# Editing a minibinder against a Streptomyces arsenate reductase family protein

Our target was an arsenate reductase family protein from Streptomyces.

Target sequence: MEIWINPACSKCRSAISLLDAEGAEYTVRRYLEDVPGEDEIRDVLDRLGLEPWDITRTGEAEAKELGIEEWARDAGSRDRWIKALSEHPKLIQRPIITADDGTALVGRTEEAVREAMSRQPAGSAPGASSTAV

Starting binder sequence: SLREEYERRLEEYDGDQREDIKDIVEELGVDVEDREKLDKLFRLFEKYKMLPYDELKKRIREEL

The two are predicted to dock like this:
Amino acid sequence: MEIWINPACSKCRSAISLLDAEGAEYTVRRYLEDVPGEDEIRDVLDRLGLEPWDITRTGEAEAKELGIEEWARDAGSRDRWIKALSEHPKLIQRPIITADDGTALVGRTEEAVREAMSRQPAGSAPGASSTAV
Amino acid sequence: SLREEYERRLEEYDGDQREDIKDIVEELGVDVEDREKLDKLFRLFEKYKMLPYDELKKRIREEL
Repeated sequence: MEIWINPACSKCRSAISLLDAEGAEYTVRRYLEDVPGEDEIRDVLDRLGLEPWDITRTGEAEAKELGIEEWARDAGSRDRWIKALSEHPKLIQRPIITADDGTALVGRTEEAVREAMSRQPAGSAPGASSTAV
Repeated sequence: SLREEYERRLEEYDGDQREDIKDIVEELGVDVEDREKLDKLFRLFEKYKMLPYDELKKRIREEL
């Protein structure tokens, strides 16, 4: 499990606190220092099942400077949004948790973080369903 | 106005903390046009801003 973290974000701290309390194993990606490229953003969007405008923090000063809120939100504009996220990583919504089954979600609630922990590759989960007799 | 002061004080924070303050105001129904509530909101935020979000919100809810 990988989690994209900004330490200044209290919801990132909430996610980490919960993961630690539950004894989860995870790696930390400091995405403002180790910035994701466009292809990595495409990959995470596929894992999220979201579009780039769904994970863009349009209230940021950089978003206002770009006028990104005025951009079309369609297939023709998708690459423009992805490029903007790679060039302005502060715009990326956080934390993003890539679960062990390869799916991802935005971990801004306890429910979302617990859901991420529950997502396991087929056959790796505790055998609760296999012990139903 | 107090609304304009609220917006100006938000600009002193980075985007992460500004978002937290806005979320807290919305979720708790804080009246930012009340001088006492406005000043206390920011004082409590400064006190608890390093806590995890759910704990931060809880402390502000209890002390505001």

Every structure and binding outcome here was computed, and none was measured.

## Mutant 1

Let's begin with D16S, K49N and L51V. In the binder's second helix, Asp16 formed salt bridges with target Arg57 and Arg94, hydrogen-bonded to Asn6 and rested against Ala8 and Cys9. Binder loop residues Lys49 and Leu51 made backbone hydrogen bonds to target Arg13.

Predicted binding was weaker than for the starting sequence, which remained the working design. Ser16 managed only a hydrogen bond to target Arg94, and Asn49 just grazed Arg13, while Val51 kept its backbone bond. Losing a negative charge beside the arginines probably mattered, although the loop may have contributed.

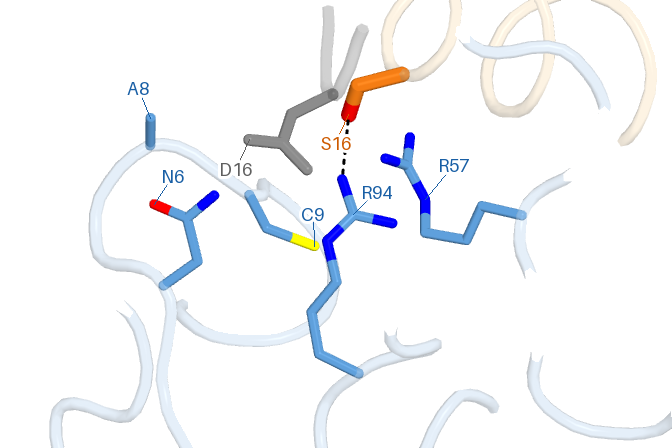
D16S, with the old side chain in gray, the new one in orange, and target Asn6, Ala8, Cys9, Arg57 and Arg94 in blue. Each close-up shows one of several predicted models, with close polar atoms joined by dashes; the text goes by what most predictions agree on, which may be fewer bonds.

## Mutant 2

Next came D20Q, M50Q and L51D. Binder Asp20 hydrogen-bonded to target Ser10 and paired with Lys11, while binder Met50 and Leu51 held target Arg13 through their backbones.

Computed binding went down sharply. The mutant could not be placed reliably on the target, so we had no new contacts to read. Glutamine, longer than aspartate and uncharged, may have suited the Ser10 site poorly.

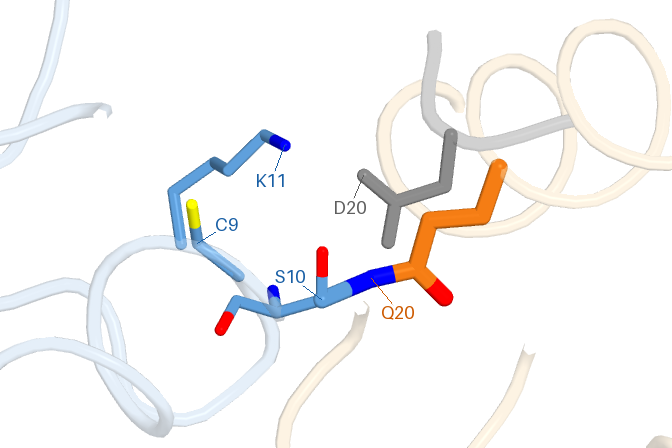
D20Q beside target Cys9, Ser10 and Lys11.

## Mutant 3

Here D16S returned with K49H and Y53E. Binder Asp16 paired with target arginines, and Lys49 bonded to target Arg13. Tyr53, in the binder's fourth helix, lay against target Ser10 and Lys11, with backbone hydrogen bonds to Ser10 and Ser14.

The calculation strongly disfavored this combination, and no dependable binding position emerged. The setback exceeded that of the earlier D16S mutant, which suggested an added cost from losing the aromatic ring or introducing His49.

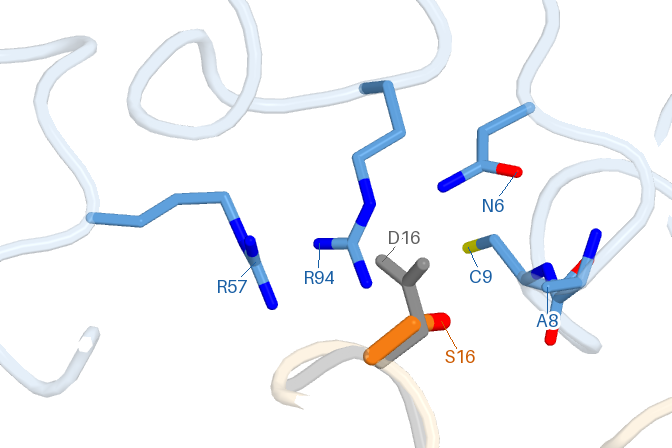
D16S laid onto the working design's pose, near target Asn6, Ala8, Cys9, Arg57 and Arg94.

## Mutant 4

Now consider E19W, D20Y, L51W and D54T. Binder Glu19 formed salt bridges with target Arg57, Arg94 and Arg108, and its neighbor Asp20 engaged target Ser10 and Lys11. The backbones of binder Leu51 and Asp54 bonded to target Arg13 and Ser14, respectively.

Predicted affinity fell steeply, and the geometry was left uncertain. Bulky, neutral rings were presumably poor substitutes for acids facing such a positive surface.

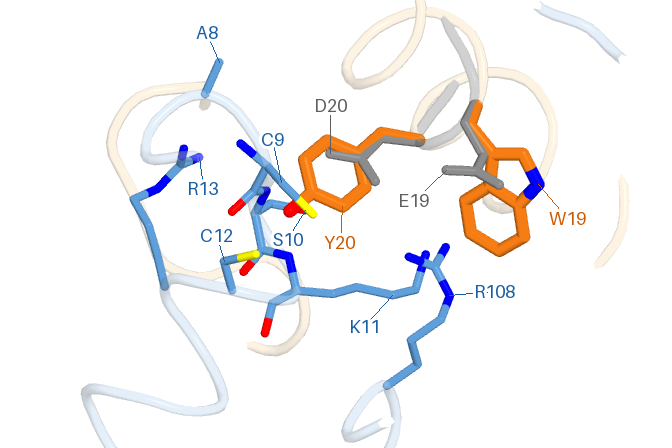
E19W and D20Y laid onto the working design's pose, with target Ala8 through Arg13 and Arg108.

## Mutant 5

D16S, E19Q and D20N changed the second-helix acids facing the target's arginines and Lys11. They came with L56T, at a fourth-helix position without lasting target contact.

The predicted effect was strongly negative, with no trustworthy complex to inspect. Amides roughly preserve an acid's shape and can still hydrogen-bond, so missing charge was a plausible cause, though no edit was tested alone.

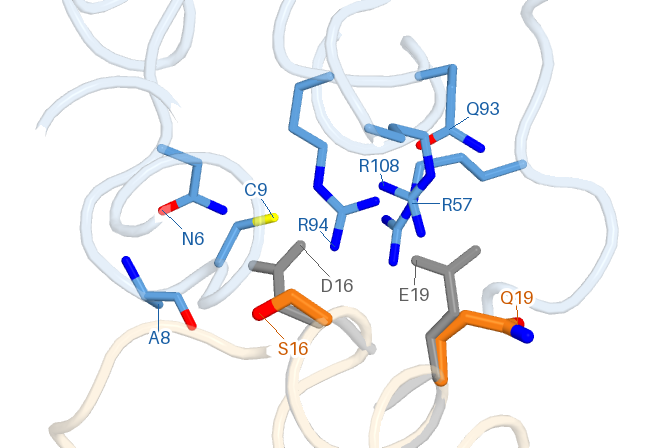
D16S and E19Q laid onto the working design's pose, with target residues including Arg57, Arg94 and Arg108.

## Mutant 6

This mutant carried Q17A, K49F, Y53Q and L56I. Binder Gln17 and Leu56 had no regular target partner. Lys49 bonded to target Arg13, and Tyr53 covered target Ser10 and Lys11.

Predicted binding was much weaker, and the binder's placement was unresolved. Notice that every acid remained. Charge alone apparently did not suffice, and the tyrosine's packing was one candidate for what was missing.

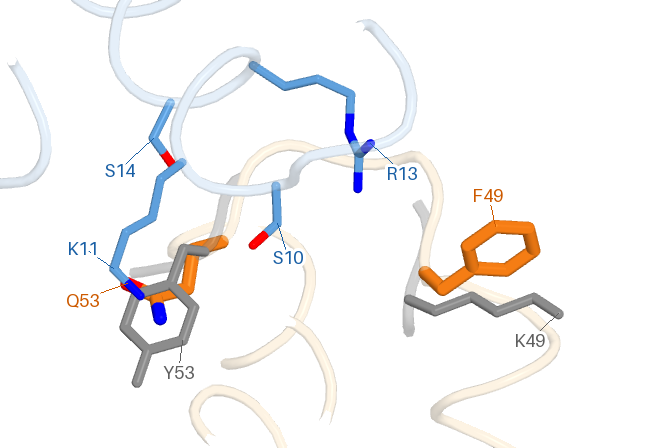
Y53Q and K49F beside target Ser10, Lys11, Arg13 and Ser14.

## Mutant 7

D14E, D16E and Y53E each introduced glutamate. Binder Asp14 only brushed target Ala8, Asp16 paired with target Arg57 and Arg94, and Tyr53 leaned on target Ser10 and Lys11.

The result was a large fall in predicted affinity, without a reliable structure. Position 16 kept its charge, so the extra reach there, the lost ring at 53, or both may have been responsible.

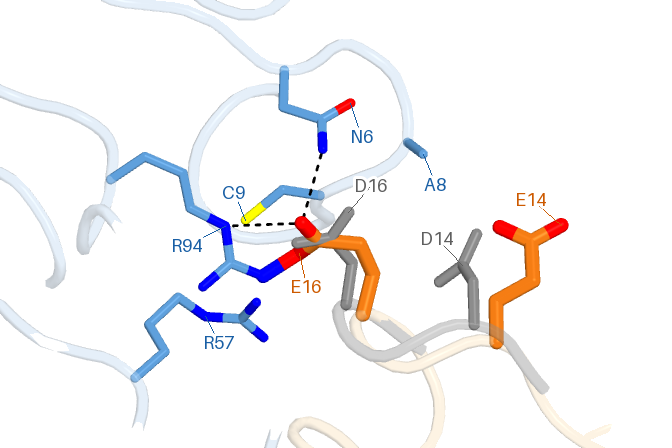
D16E and D14E near target Asn6, Ala8, Cys9, Arg57 and Arg94.

## Mutant 8

Then came D34S, F45H and M50E. Binder Asp34, in a loop, and Phe45, in the third helix, made no sustained target contact. Met50 bonded through its backbone to target Arg13.

Computed binding went up, and this became the working design. Glu50 kept the backbone bond, while binder Asp16 lost its hydrogen bond to target Asn6. Extra negative charge near Arg13 might have helped, but no salt bridge appeared, and the contacts did not explain the gain.

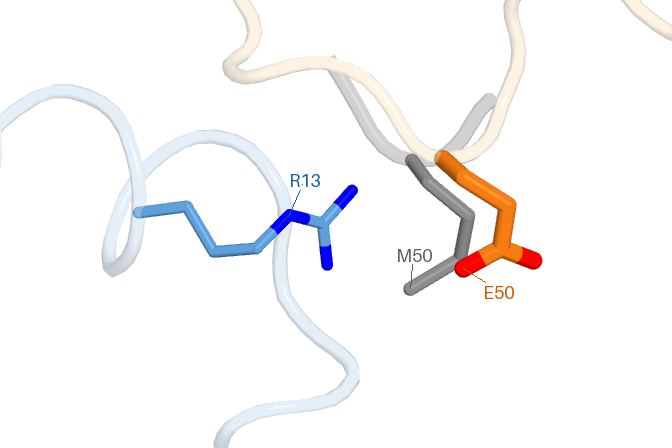
M50E beside target Arg13.

## Mutant 9

On that new background came E19M, E50A and L51F. Binder Glu19 reached target Arg57, Arg94 and Arg108, while Glu50 and Leu51 offered their backbones to target Arg13.

This set was heavily disfavored by the calculation and yielded no convincing arrangement. Methionine has roughly glutamate's reach but cannot form salt bridges, making position 19 a reasonable suspect alongside the loop edits.

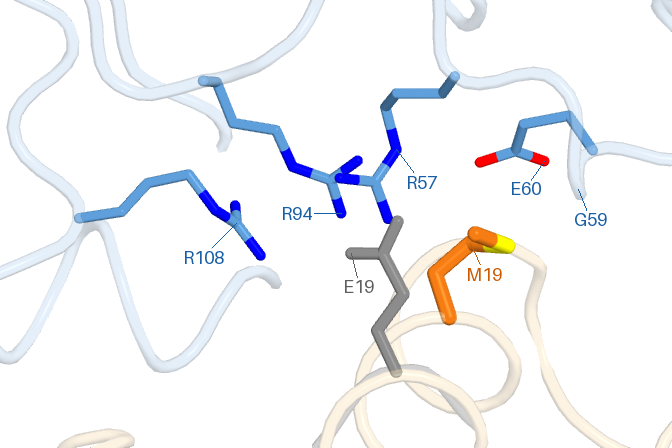
E19M with target Arg57, Gly59, Glu60, Arg94 and Arg108.

## Mutant 10

L51M, P52W and Y53F altered the entry to the binder's fourth helix. Leu51 bonded to target Arg13, Pro52 nestled against target Arg13 and Ser14, and Tyr53 lay over target Ser10 and Lys11.

Predicted affinity dropped a long way, and the model settled on no clear placement. Two edits were fairly conservative, so swapping compact, rigid proline for tryptophan seemed the likeliest cause. A role for the tyrosine hydroxyl remained possible.

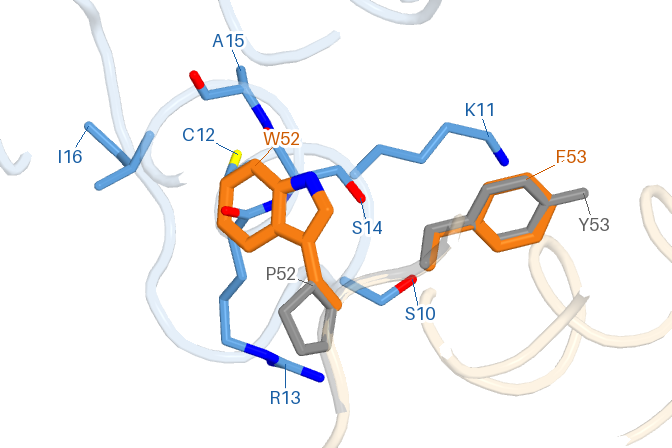
P52W and Y53F laid onto the working design's pose, along target Ser10 through Ile16.

## Mutant 11

Now take Y13L in a binder loop, K40R in the third helix, and E62D and E63R in the fourth. None of the original residues consistently touched the target.

The predicted effect was positive, and all four edits entered the working design. The replacements made no steady contacts either, and binder Asp20 lost its salt bridge to target Lys11. The interface offered no explanation, though a subtle change in the binder's fold was conceivable.

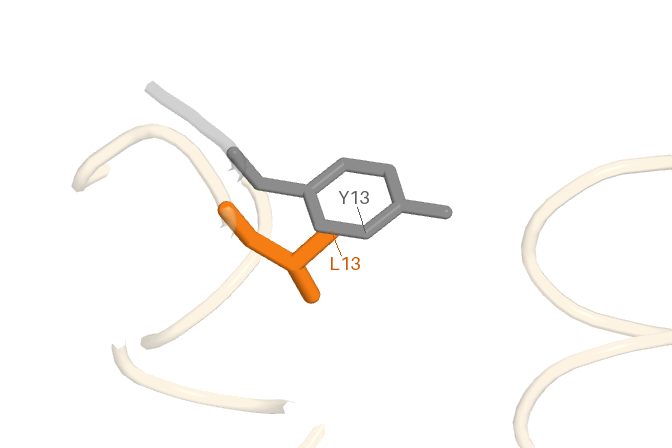
Y13L, with no target residue close enough to be drawn.

## Mutant 12

The next edits were D16Q, R18Y and Y53T. Binder Asp16 still paired with target Arg57 and Arg94, Arg18 skimmed target Gly59, and Tyr53 rested on target Ser10 and Lys11.

Computed binding went far down, leaving the new contacts unknown. Removing both a charged anchor and an aromatic surface probably loosened the second and fourth helices' hold together.

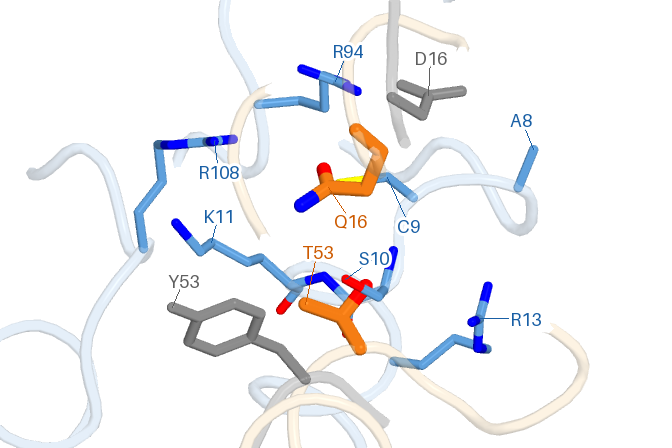
D16Q and Y53T laid onto the working design's pose, with target residues including Ser10, Lys11, Arg94 and Arg108.

## Mutant 13

Here we had G15N, P52G, Y53H and D54N. Binder Gly15 lightly touched target Arg57 and Glu60, while Pro52 and Tyr53 fitted against the target helix around Ser10 and Ser14. Binder Asp54 hydrogen-bonded to Ser14 but sat near the like charge of target Glu110.

Predicted binding was far weaker. Asn15 gained a hydrogen bond to target Glu60, His53 kept the tyrosine's contacts, and Asn54 shed the repulsion but retained only its backbone bond. Gly52 scarcely met the target, and binder Glu19 lost its bridge to target Arg94. Proline's packing and rigidity may have been worth more than the polar gains.

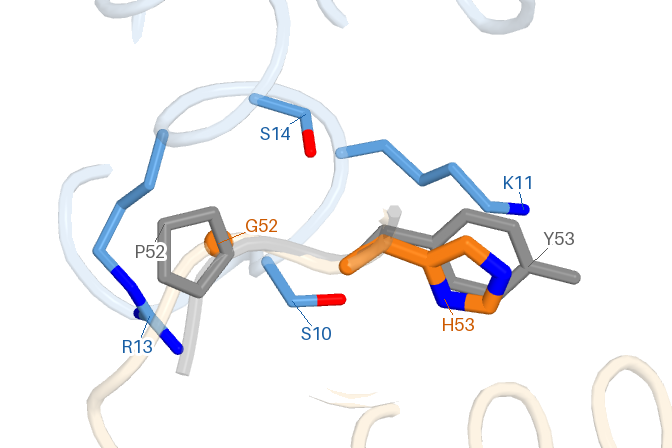
Y53H and P52G beside target Ser10, Lys11, Arg13 and Ser14.

## Mutant 14

D20L, D23H and L51F followed. At this stage binder Asp20 hydrogen-bonded to target Ser10, Asp23 formed salt bridges with target Lys11 and Arg108, and Leu51 bonded to target Arg13.

The calculation disfavored them by a wide margin and gave no credible binding geometry. Leucine's side chain cannot hydrogen-bond, and histidine is mostly neutral, so the second helix likely lost much of its polar grip.

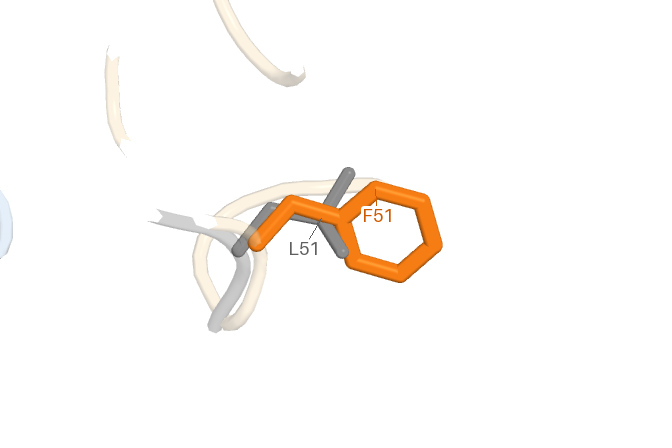
L51F laid onto the working design's pose, with no target residue near enough to be drawn.

## Mutant 15

Consider G15L, D23E, P52G and Y53S. Binder Gly15 grazed target Arg57 and Glu60, Asp23 paired with target Lys11 and Arg108, and Pro52 and Tyr53 sat against the target's Ser10 to Ser14 stretch.

Predicted affinity fell substantially. Leu15 settled against target Gly59 and Glu60, and Ser53 kept the existing contacts while adding a hydrogen bond to target Ser14. But Gly52 made only glancing contact, Glu23 lacked the bridge to target Arg108, binder Glu19 lost target Arg94, and binder Lys57 approached the similarly charged target Lys11. Both P52G mutants lost that Arg94 bridge, hinting that a looser loop shifted the whole binder.

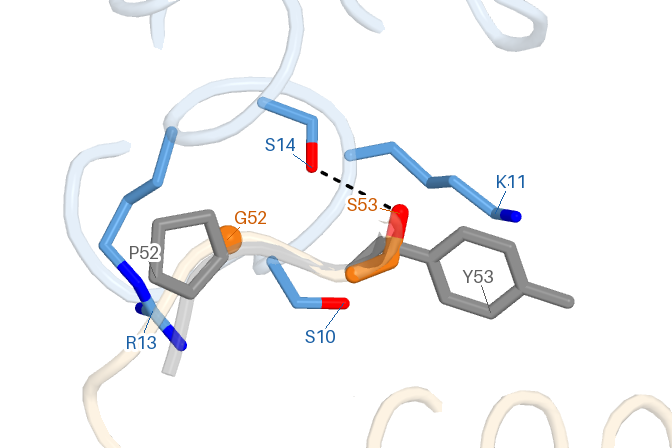
Y53S and P52G beside target Ser10, Lys11, Arg13 and Ser14.

## Mutant 16

This mutant combined R18Q, D20L and P52N. Binder Arg18 brushed target Gly59, Asp20 bonded to target Ser10, and Pro52 pressed against target Arg13 and Ser14.

The predicted effect was large and negative, and the complex was too uncertain to interpret. Losing the Ser10 bond or the proline's shape could each have accounted for it, consistent with earlier mutants at those positions.

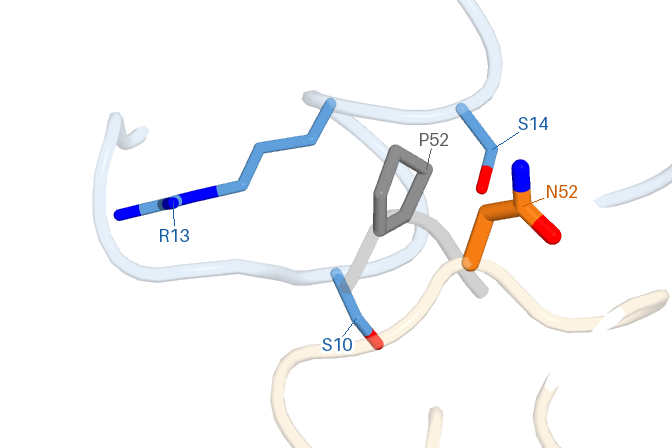
P52N near target Ser10, Arg13 and Ser14.

## Mutant 17

D14T, K22R and K47R fell in a binder loop, the second helix and the third helix, respectively. None of these positions had a steady target partner in the working design.

Predicted affinity rose, and the edits were kept. The new residues formed no lasting target contacts either, so the cause, perhaps an effect within the binder itself, remained open.

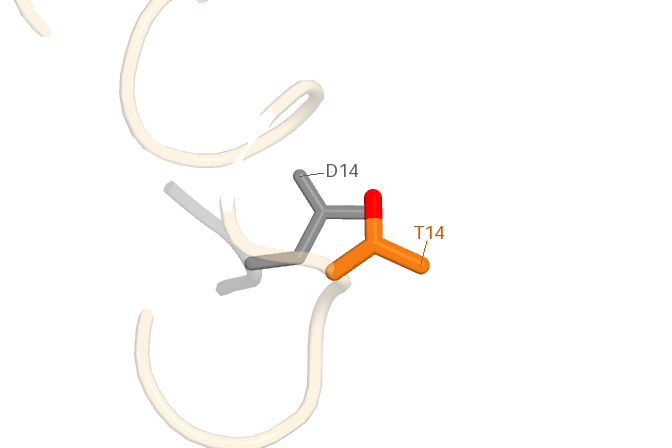
D14T, with no target residue close enough to be drawn.

## What this target wants from a binder

Mutant 17 was the best design overall, with far stronger predicted binding than the start. It carried Y13L, D14T, K22R, D34S, K40R, F45H, K47R, M50E, E62D and E63R.

Final binder sequence: SLREEYERRLEELTGDQREDIRDIVEELGVDVESREKLDRLFRLHERYKELPYDELKKRIRDRL

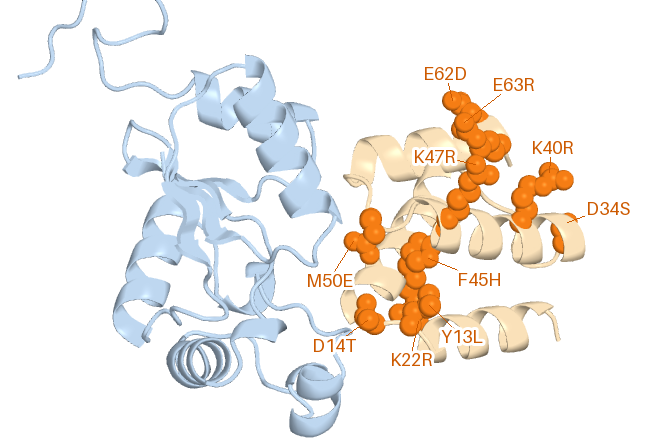
The final complex, with the target in pale blue, the binder in pale orange, and side chains differing from the start as orange spheres.

So what should we take away? First, the predictions favored an acidic helix facing the target's positive residues. Binder Asp16 paired with target Arg57 and Arg94, Glu19 with those and Arg108, and Asp23 with target Lys11 and Arg108. Binder Asp20 hydrogen-bonded to target Ser10.

Second, they favored a well-shaped turn against the target helix. The backbone of binder residues 49 to 51 held target Arg13, and position 50 accepted methionine or glutamate. Rigid Pro52 and aromatic Tyr53 supplied packing, while the backbones of Tyr53 and Asp54 bonded to target Ser14, and that of Tyr53 also to Ser10.

The calculation disfavored every mutant that neutralized or lengthened those second-helix acids or replaced Pro52 or Tyr53, even when new contacts appeared. Because edits always came in groups, these preferences remained inferences. The favored designs preserved both contact regions and changed mostly residues outside the interface.